# Designing a minibinder for an AIG2-like protein

The target is a gamma-glutamylcyclotransferase AIG2-like domain-containing protein from Oscillatoriophycideae.

Target sequence: MMIILTKSFDNYCTIISFSYRHCNLTMTNQIDVFVYGTLKPGEYNYQRYCQGRVLAQRPALAVGTLYALSLGYPGMVAGDGMVQGVILSFADPNIFLDLDQLEDYQPHRPAEENEYQRQQISVFDLNHQPLGLVWVYLMDIKTVEFYSGVLIPDGCWKNQD

Starting binder sequence: SEEIKEQLKGLSPEEQKEFALKYGKSRADWLMEQAKEKIFKGNPEEMYQKLVEKYYNIALRAA

Computed backbone of the complex, before any changes:
Amino acid sequence: MMIILTKSFDNYCTIISFSYRHCNLTMTNQIDVFVYGTLKPGEYNYQRYCQGRVLAQRPALAVGTLYALSLGYPGMVAGDGMVQGVILSFADPNIFLDLDQLEDYQPHRPAEENEYQRQQISVFDLNHQPLGLVWVYLMDIKTVEFYSGVLIPDGCWKNQD
Amino acid sequence: SEEIKEQLKGLSPEEQKEFALKYGKSRADWLMEQAKEKIFKGNPEEMYQKLVEKYYNIALRAA
């Protein structure tokens, strides 16, 4: 199992007080989530789910294809397009309890029974420089079709009143 | 899923359809409630019935 290390999941090491000279770095428990829809700052769900819990936010790009769904929110599908969004950084992993519930994701439920799937993807800054892996809620293309998804060509969703 | 299969275990075909309908309505109710927190641009009754049918069929396939 274990592979230690390294940068993949910086939540392996806590402050090690076992031996000062052999203790490793304090591992960050920061959780980064790429959001592209209603959870973006200024969008409908940000205040209820993210306000007061976000350590940092950063505009970012992710590889995938974005659709506007008939229920009024977007879905991002794995693909070769470009999606514009924001990386939200959280300190408390309990954020996933709330976000998974909002996105109708359960890890042991078959994918077809979930509205979204949570997984890690590579993301980039606005200059297309890599930022590493972050969490994202992706939608299967069949679910996009079920909701009559319409391609968003520039990959930038915003709530339009 | 294994949870749906477990709940269908031992049910007659009629009882399986009854469970699947209750499951579909429960999932549709929950999803439409989430949609109220977002701008909905379609016919709510048509979407509700589509969701009921989707999850009804998911439950029946697990039988």

Every structure and binding outcome here is computed, not measured.

## The binder's N-terminus and second helix

Problem: Judge the S1V and Y23E variant of the starting binder: does predicted binding to the target drop?

Solution: Yes, it drops. Originally, binder S1 rests on target P110 and hydrogen-bonds through its backbone to target E113, which binder Y23 grazes. The variant cannot be placed reliably, though a new glutamate beside E113 could be repelled. The starting design remains the parent, the one that receives the next substitutions.

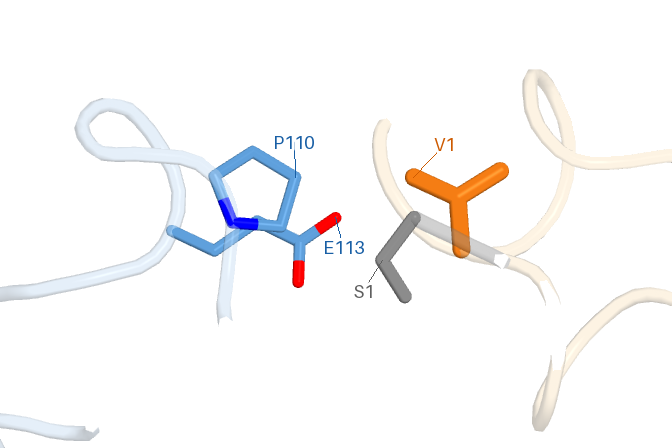
Binder S1V near target P110 and E113, with the old side chain in gray, the new one in orange and target residues in blue. Here and below, any dashes link polar atoms that lie close in one sampled model; the description keeps to bonds found in a majority of the models.

Problem: Is predicted binding lost with Q34R and A35M?

Solution: No, it improves. Binder A35 reaches only target L71, whereas methionine also meets Y73 and Y147. Binder Q34 has no steady partner, and arginine just brushes target Q101 and L102. Better filling of a hydrophobic patch is a plausible cause, although neither substitution is tested alone. This design becomes the parent.

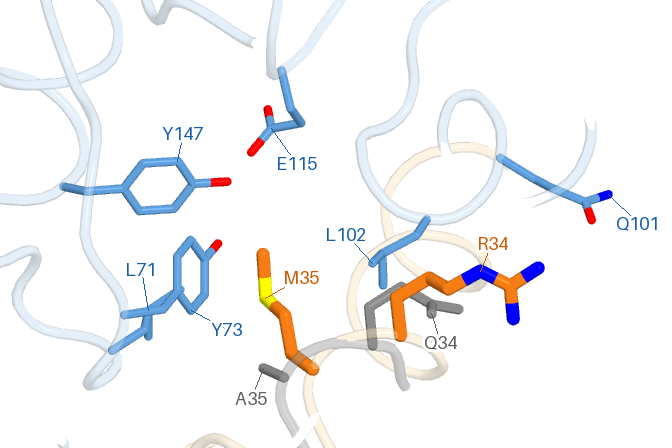
Binder A35M and Q34R with target L71, Y73, Q101, L102 and Y147.

Problem: So if I introduce L31Y and E37I, does predicted binding go down?

Solution: Yes, it drops. Binder L31 lies against target D104 and E115, and tyrosine keeps both partners, hydrogen-bonding to D104. Binder I37 trades a salt bridge with target R48 for packing on Y44. Elsewhere, binder R34 gains hydrogen bonds, but binder R27 and M35 lose their contacts with target E113 and Y147, respectively. The larger ring may unsettle its neighbours.

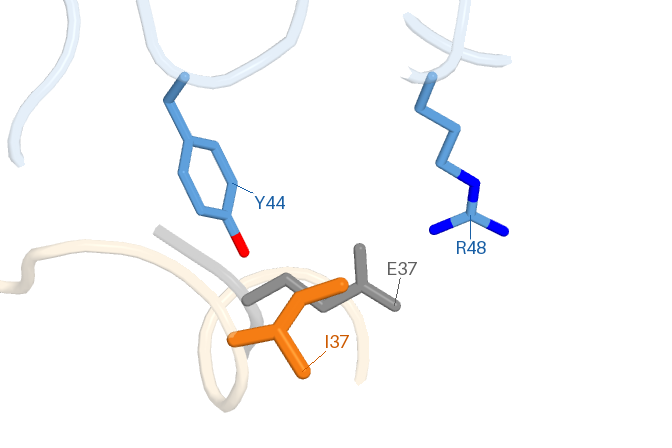
Binder E37I beside target Y44 and R48.

## The target's acidic loop and nearby aromatic residues

Problem: Should I expect S1K and I58K to boost binding?

Solution: No, expect a steep decline. In the parent, binder S1 hydrogen-bonds to target E113, and binder I58 lies against E112 and E113. Lysines might seem natural partners for these glutamates, yet no dependable complex emerges, so the contacts cannot show why they fare poorly.

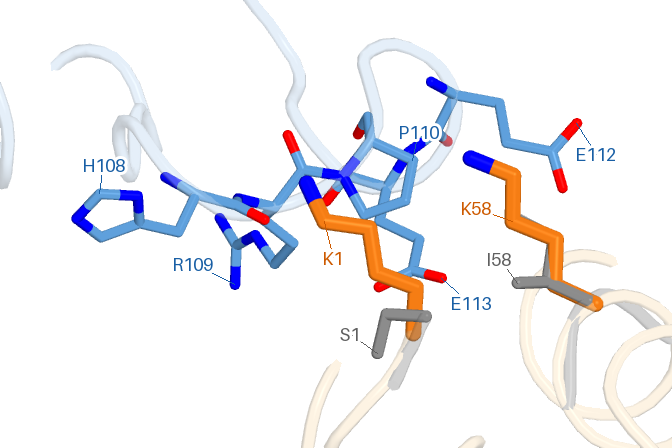
Binder S1K and I58K, laid onto the parent's pose, near target R109, P110, E112 and E113.

Problem: Judge the E37N and K38V variant: does modelled binding drop?

Solution: No, it holds steady. Binder N37 gives up the salt bridge to target R48, while position 38 moves from target Y73 to Y44 and G72. Binder K54 loses its bridge to target E115 as binder R34 gains one, which may compensate. A tie leaves the parent in place.

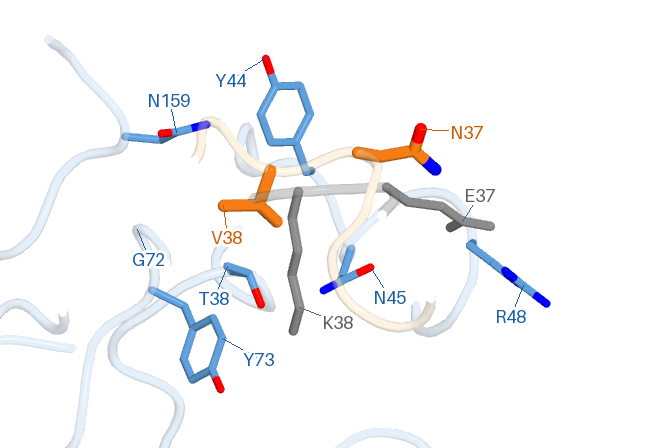
Binder K38V and E37N among target Y44, R48, G72 and Y73.

Problem: Is binding lost with I4T and K54M?

Solution: Yes, predicted binding declines sharply. Binder I4 only skims target E113, but binder K54 pairs with target E115 and leans on F146. Methionine can mimic lysine's hydrocarbon stem but lacks its charge, which may matter beside an acidic loop. With no reliable placement for the variant, that remains an inference.

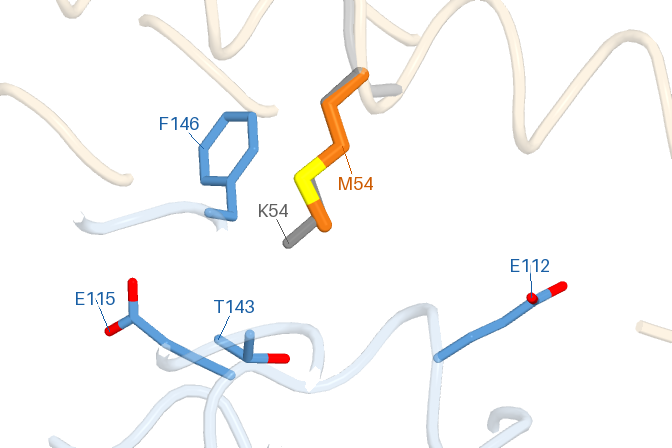
Binder K54M near target E112, E115, T143 and F146.

Problem: So if I introduce L51I and K54V, does binding go down?

Solution: Yes, it is predicted to drop a long way. The parent's L51 sits against target F146 and Y147, next to binder K54's contacts with F146 and E115. The variant finds no convincing binding mode. Both new side chains branch close to the backbone, which may suit this helix poorly, and valine also removes a charge.

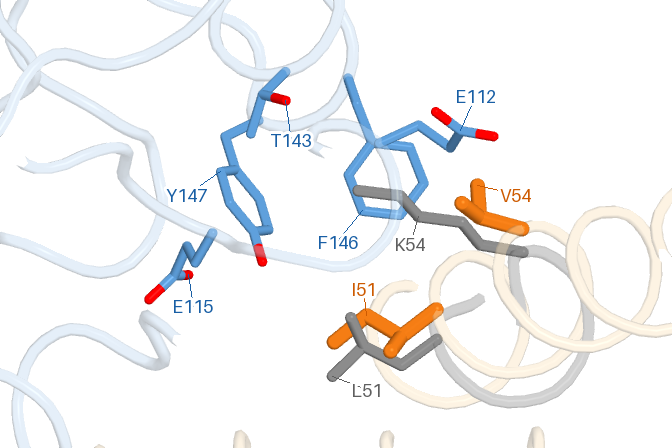
Binder K54V and L51I facing target E115, F146 and Y147.

## The end of the second helix and its surroundings

Problem: Should I expect K38R and I58A to boost binding?

Solution: No, expect little change. Binder R38 rests on target Y73 just as lysine does. Binder A58 keeps only a trace of isoleucine's packing on target E112 and E113, and the salt bridges from binder K54 and R61 disappear. The contacts do not explain why these losses cost so little.

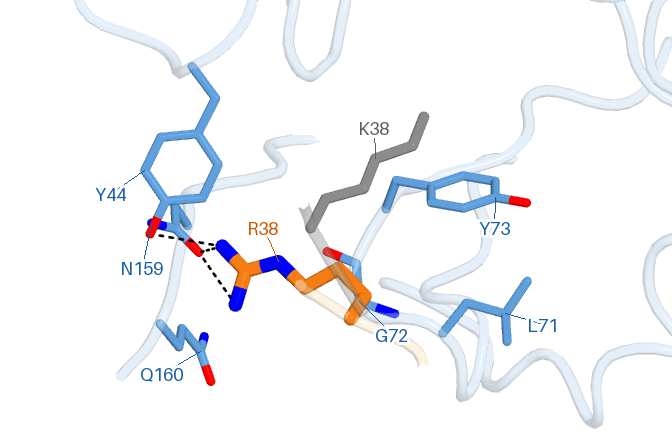
Binder K38R near target Y44, G72 and Y73, with the parent laid onto the new pose.

Problem: Judge the E37F and K41S variant: does computed binding drop?

Solution: No, it holds steady, although the binder shifts. Binder F37 loses the bridge to target R48 and only grazes L71 and G72. Binder S41 replaces lysine's packing on target G72 with hydrogen bonds to the S70 backbone. These, with a bridge from binder R34 to target E115, may offset the packing that binder M35 loses.

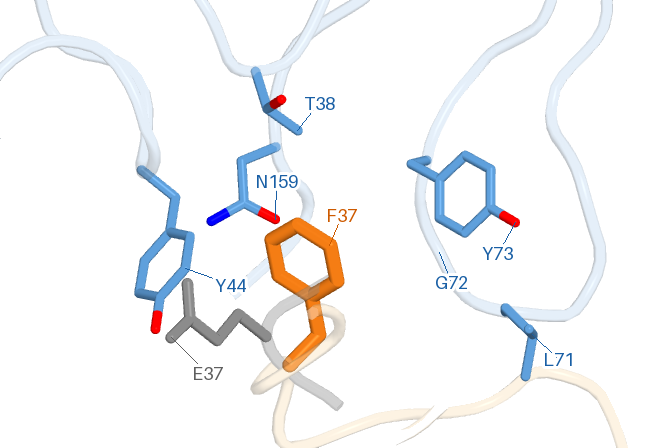
Binder E37F near target Y44, L71 and G72, with the parent laid onto the new pose.

Problem: Is predicted binding lost with E37L and K38L?

Solution: No, it is preserved. Binder L38 takes over lysine's packing on target Y73, suggesting that this contact needs no charge. Binder L37 cannot form the salt bridge to target R48, but binder R34 gains polar links to target E115 and the L102 backbone, perhaps balancing the loss.

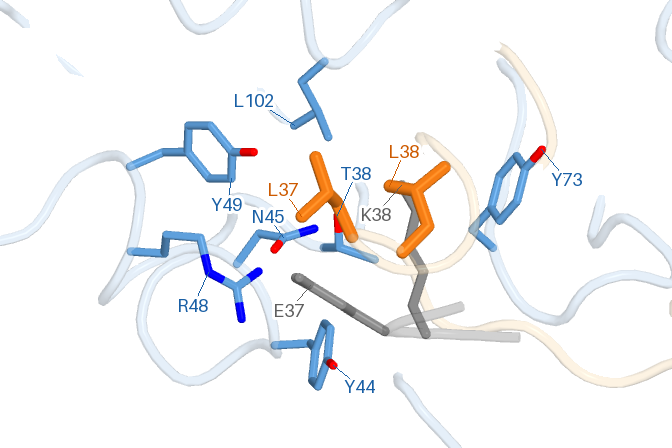
Binder K38L and E37L among target Y44, N45, R48 and Y73.

Problem: So if I introduce K38A and K54L, does modelled binding go down?

Solution: Yes, it drops steeply, and no trustworthy complex is predicted. Alanine removes most of the binder side chain that meets target Y73, while leucine cannot pair with target E115. This is another large loss involving K54. Its salt bridge alone is an unlikely explanation, since other designs lose that bridge and hold steady.

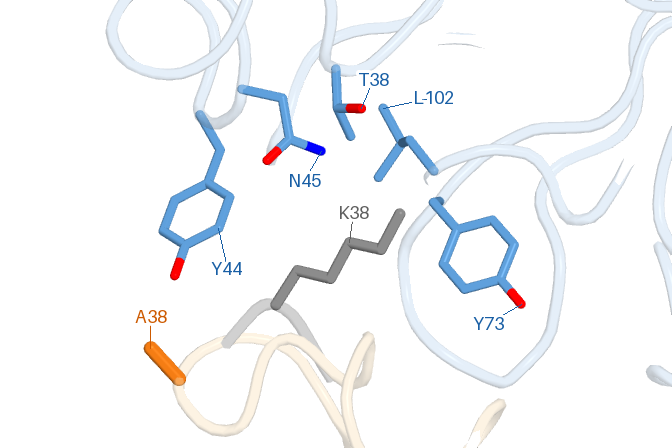
Binder K38A, laid onto the parent's pose, near target Y44, Y73 and L102.

## The first helix

Problem: Should I expect E2K and I4K to boost binding?

Solution: No, expect about the same. Binder position 2 has no steady contact either way. Binder K4 turns a light touch on target E113 into a salt bridge, and binder Y23 gains a hydrogen bond to E113 while S1 loses its backbone one. An exposed ion pair competes with water, which may limit its value.

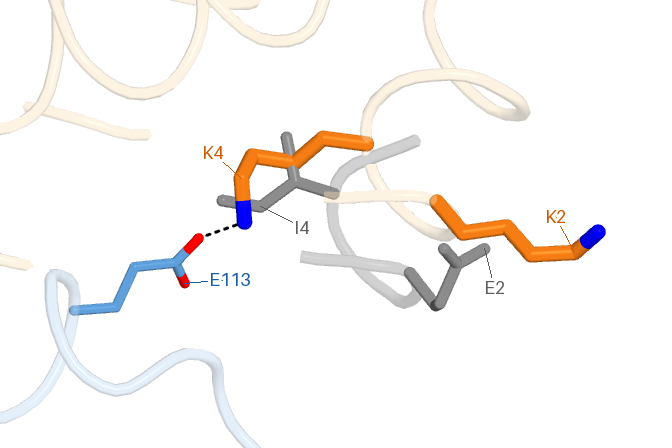
Binder I4K and E2K with target E113.

## The helices facing target F146 and D104

Problem: Judge the F40D and L51I variant: does predicted binding drop?

Solution: Yes, it drops. Binder F40 lightly touches target L71, whereas aspartate finds no partner. Binder I51 keeps target F146 but loses Y147, and binder M35 loses both L71 and Y147. Together, the substitutions appear to loosen this hydrophobic cluster.

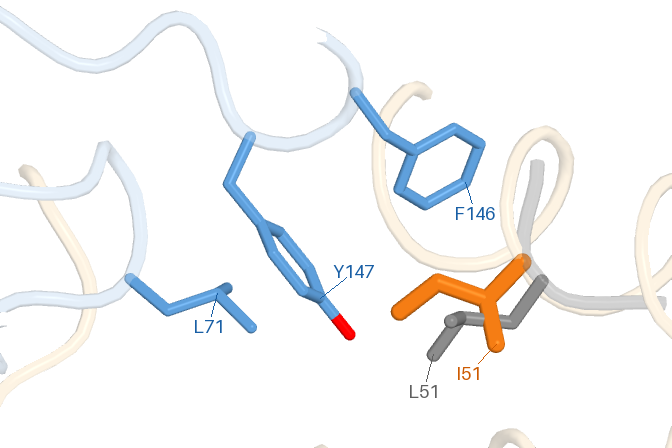
Binder L51I beside target L71, F146 and Y147.

Problem: Is binding lost with G24A and K50R?

Solution: No, a gain is predicted. Binder position 24 makes no steady target contact before or after, and binder R50 repeats lysine's packing on target F146 and hydrogen bond to its backbone. The new contacts lie elsewhere, between binder I39 and target T38, G72 and W157. Alanine may steady the helix, but the local contacts do not explain the gain. This design becomes the parent, retaining Q34R and A35M.

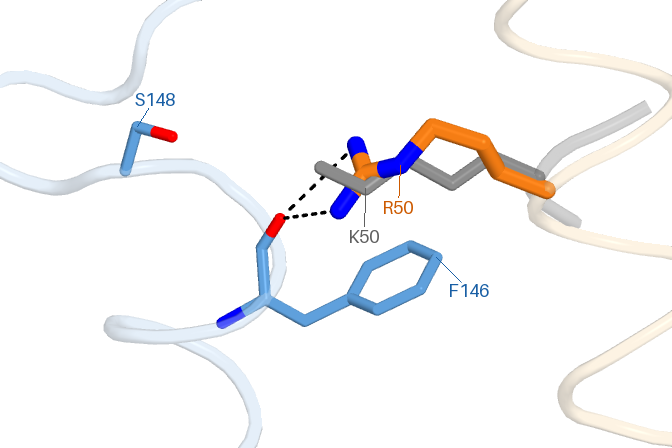
Binder K50R next to target F146 and S148.

Problem: So if I introduce L31Y and R50I, does computed binding go down?

Solution: Yes, it falls sharply. The parent's L31 fits against target D104 and E115, and its R50 hydrogen-bonds to the target F146 backbone. The variant's placement is uncertain. Tyrosine may crowd the first site, and isoleucine's side chain cannot donate a hydrogen bond at the second.

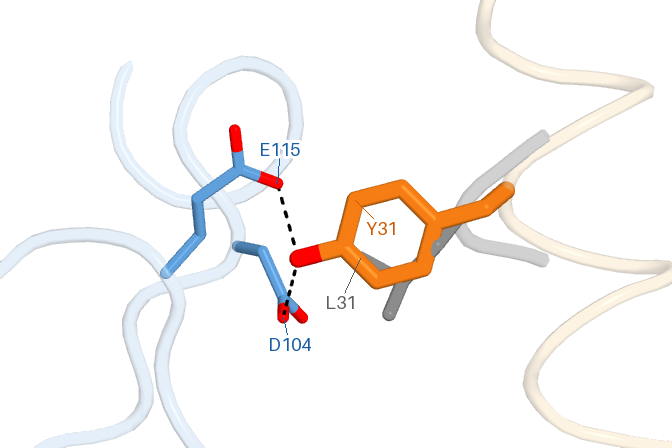
Binder L31Y with target D104 and E115.

Problem: Should I expect W30L and L51F to boost binding?

Solution: No, expect a decline. Binder W30 lies against target Q101, while the smaller leucine merely brushes D104. Binder F51 keeps leucine's contact with target F146 and adds Y147. Either losing tryptophan outweighs that addition or the new ring fits less well than its contacts suggest; this design cannot separate the possibilities.

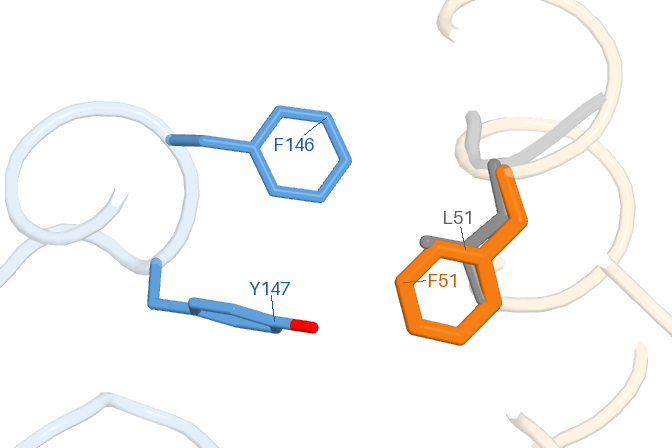
Binder L51F beside target F146 and Y147.

Problem: Judge the K36F and Y55L variant: does modelled binding drop?

Solution: Yes, it drops greatly, leaving no credible bound arrangement. Binder K36 hardly reaches target Y44, whereas binder Y55 rests on target E113 and hydrogen-bonds to E115. Leucine offers neither ring nor hydroxyl, making Y55L the likelier cause, though K36F may contribute.

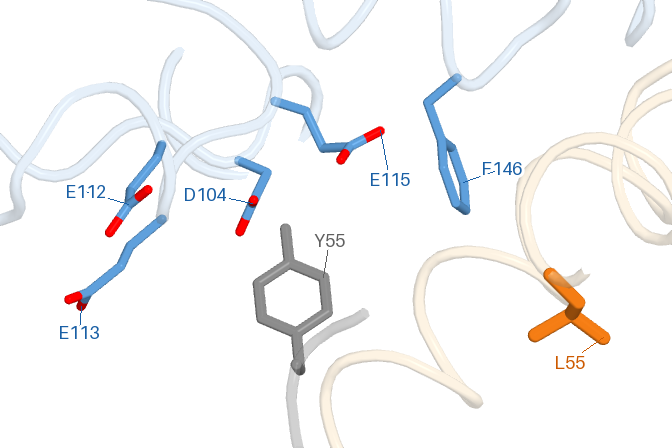
Binder Y55L, laid onto the parent's pose, near target E112, E113 and E115.

Problem: Is binding lost with W30E and L51A?

Solution: Yes, predicted binding declines severely. Binder E30 exchanges tryptophan's packing on target Q101 for a negative charge close to target D104. Binder A51 scarcely reaches target F146, and binder L31 loses D104 and E115. Repulsion and lost packing probably outweigh a new salt bridge from binder R34 to D104.

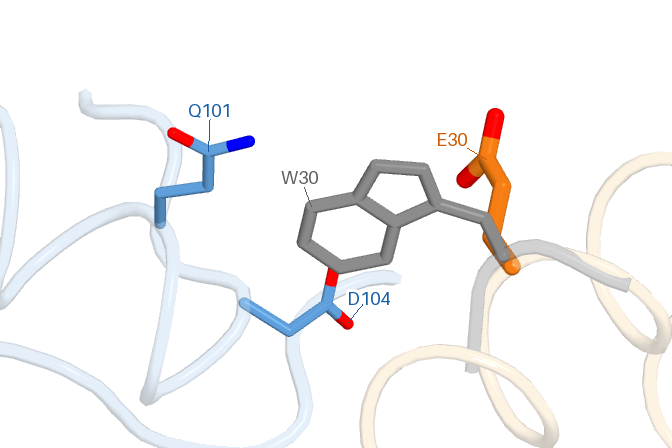
Binder W30E near target Q101 and D104.

## The connecting loop and the N-terminus

Problem: So if I introduce S1Q and I39G, does predicted binding go down?

Solution: No, it holds steady. Binder Q1 loses serine's contacts with target P110 and E113. Binder G39 gives up isoleucine's packing on target T38, G72, W157 and N159, only skimming Y44 and L71. Packing shifts elsewhere too, but the contacts do not account for the tie. The parent is kept.

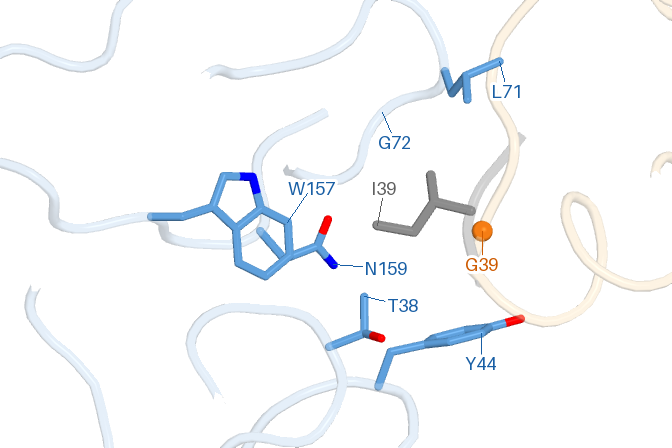
Binder I39G among target T38, G72, W157 and N159.

## The whole interface

The best design carries G24A, Q34R, A35M and K50R. It has a confidently modelled interface and is predicted to bind far better than the starting binder.

Final binder sequence: SEEIKEQLKGLSPEEQKEFALKYAKSRADWLMERMKEKIFKGNPEEMYQRLVEKYYNIALRAA

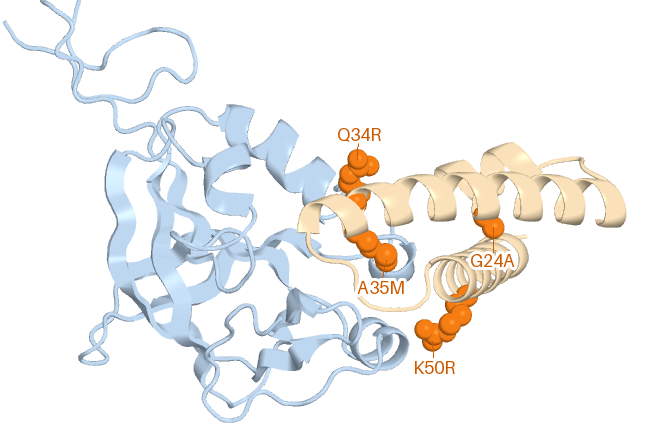
The final complex, with the target in pale blue, the binder in pale orange and side chains that differ from the start as orange spheres.

Because the substitutions come in pairs, preferences at single positions are inferences. The predictions favor covering target L71, Y73, F146 and Y147 with hydrophobic side chains: methionine at binder 35 and leucine at 51, supported by F40 and M47. They favor arginine at binder 34 alongside M35, and alanine at 24 together with an arginine at 50 that reaches the target F146 backbone.

Along the target's acidic stretch, the predictions favor keeping the binder's large aromatic W30, aliphatic L31, positive K54 and hydrogen-bonding Y55. Binder R27 and R61 add salt bridges to target D104 and E112, though neither is varied. Binder positions 37 to 39 and 41 are more forgiving, each accepting a quite different side chain in at least one design.

The changes to avoid, by these predictions, are hydrophobic replacements for binder K54 or R50, reshaping L51, tyrosine at 31, removing the rings at 30 or 55, and placing acids near target D104 or E113. Simply adding lysines beside the acidic loop brings no predicted gain.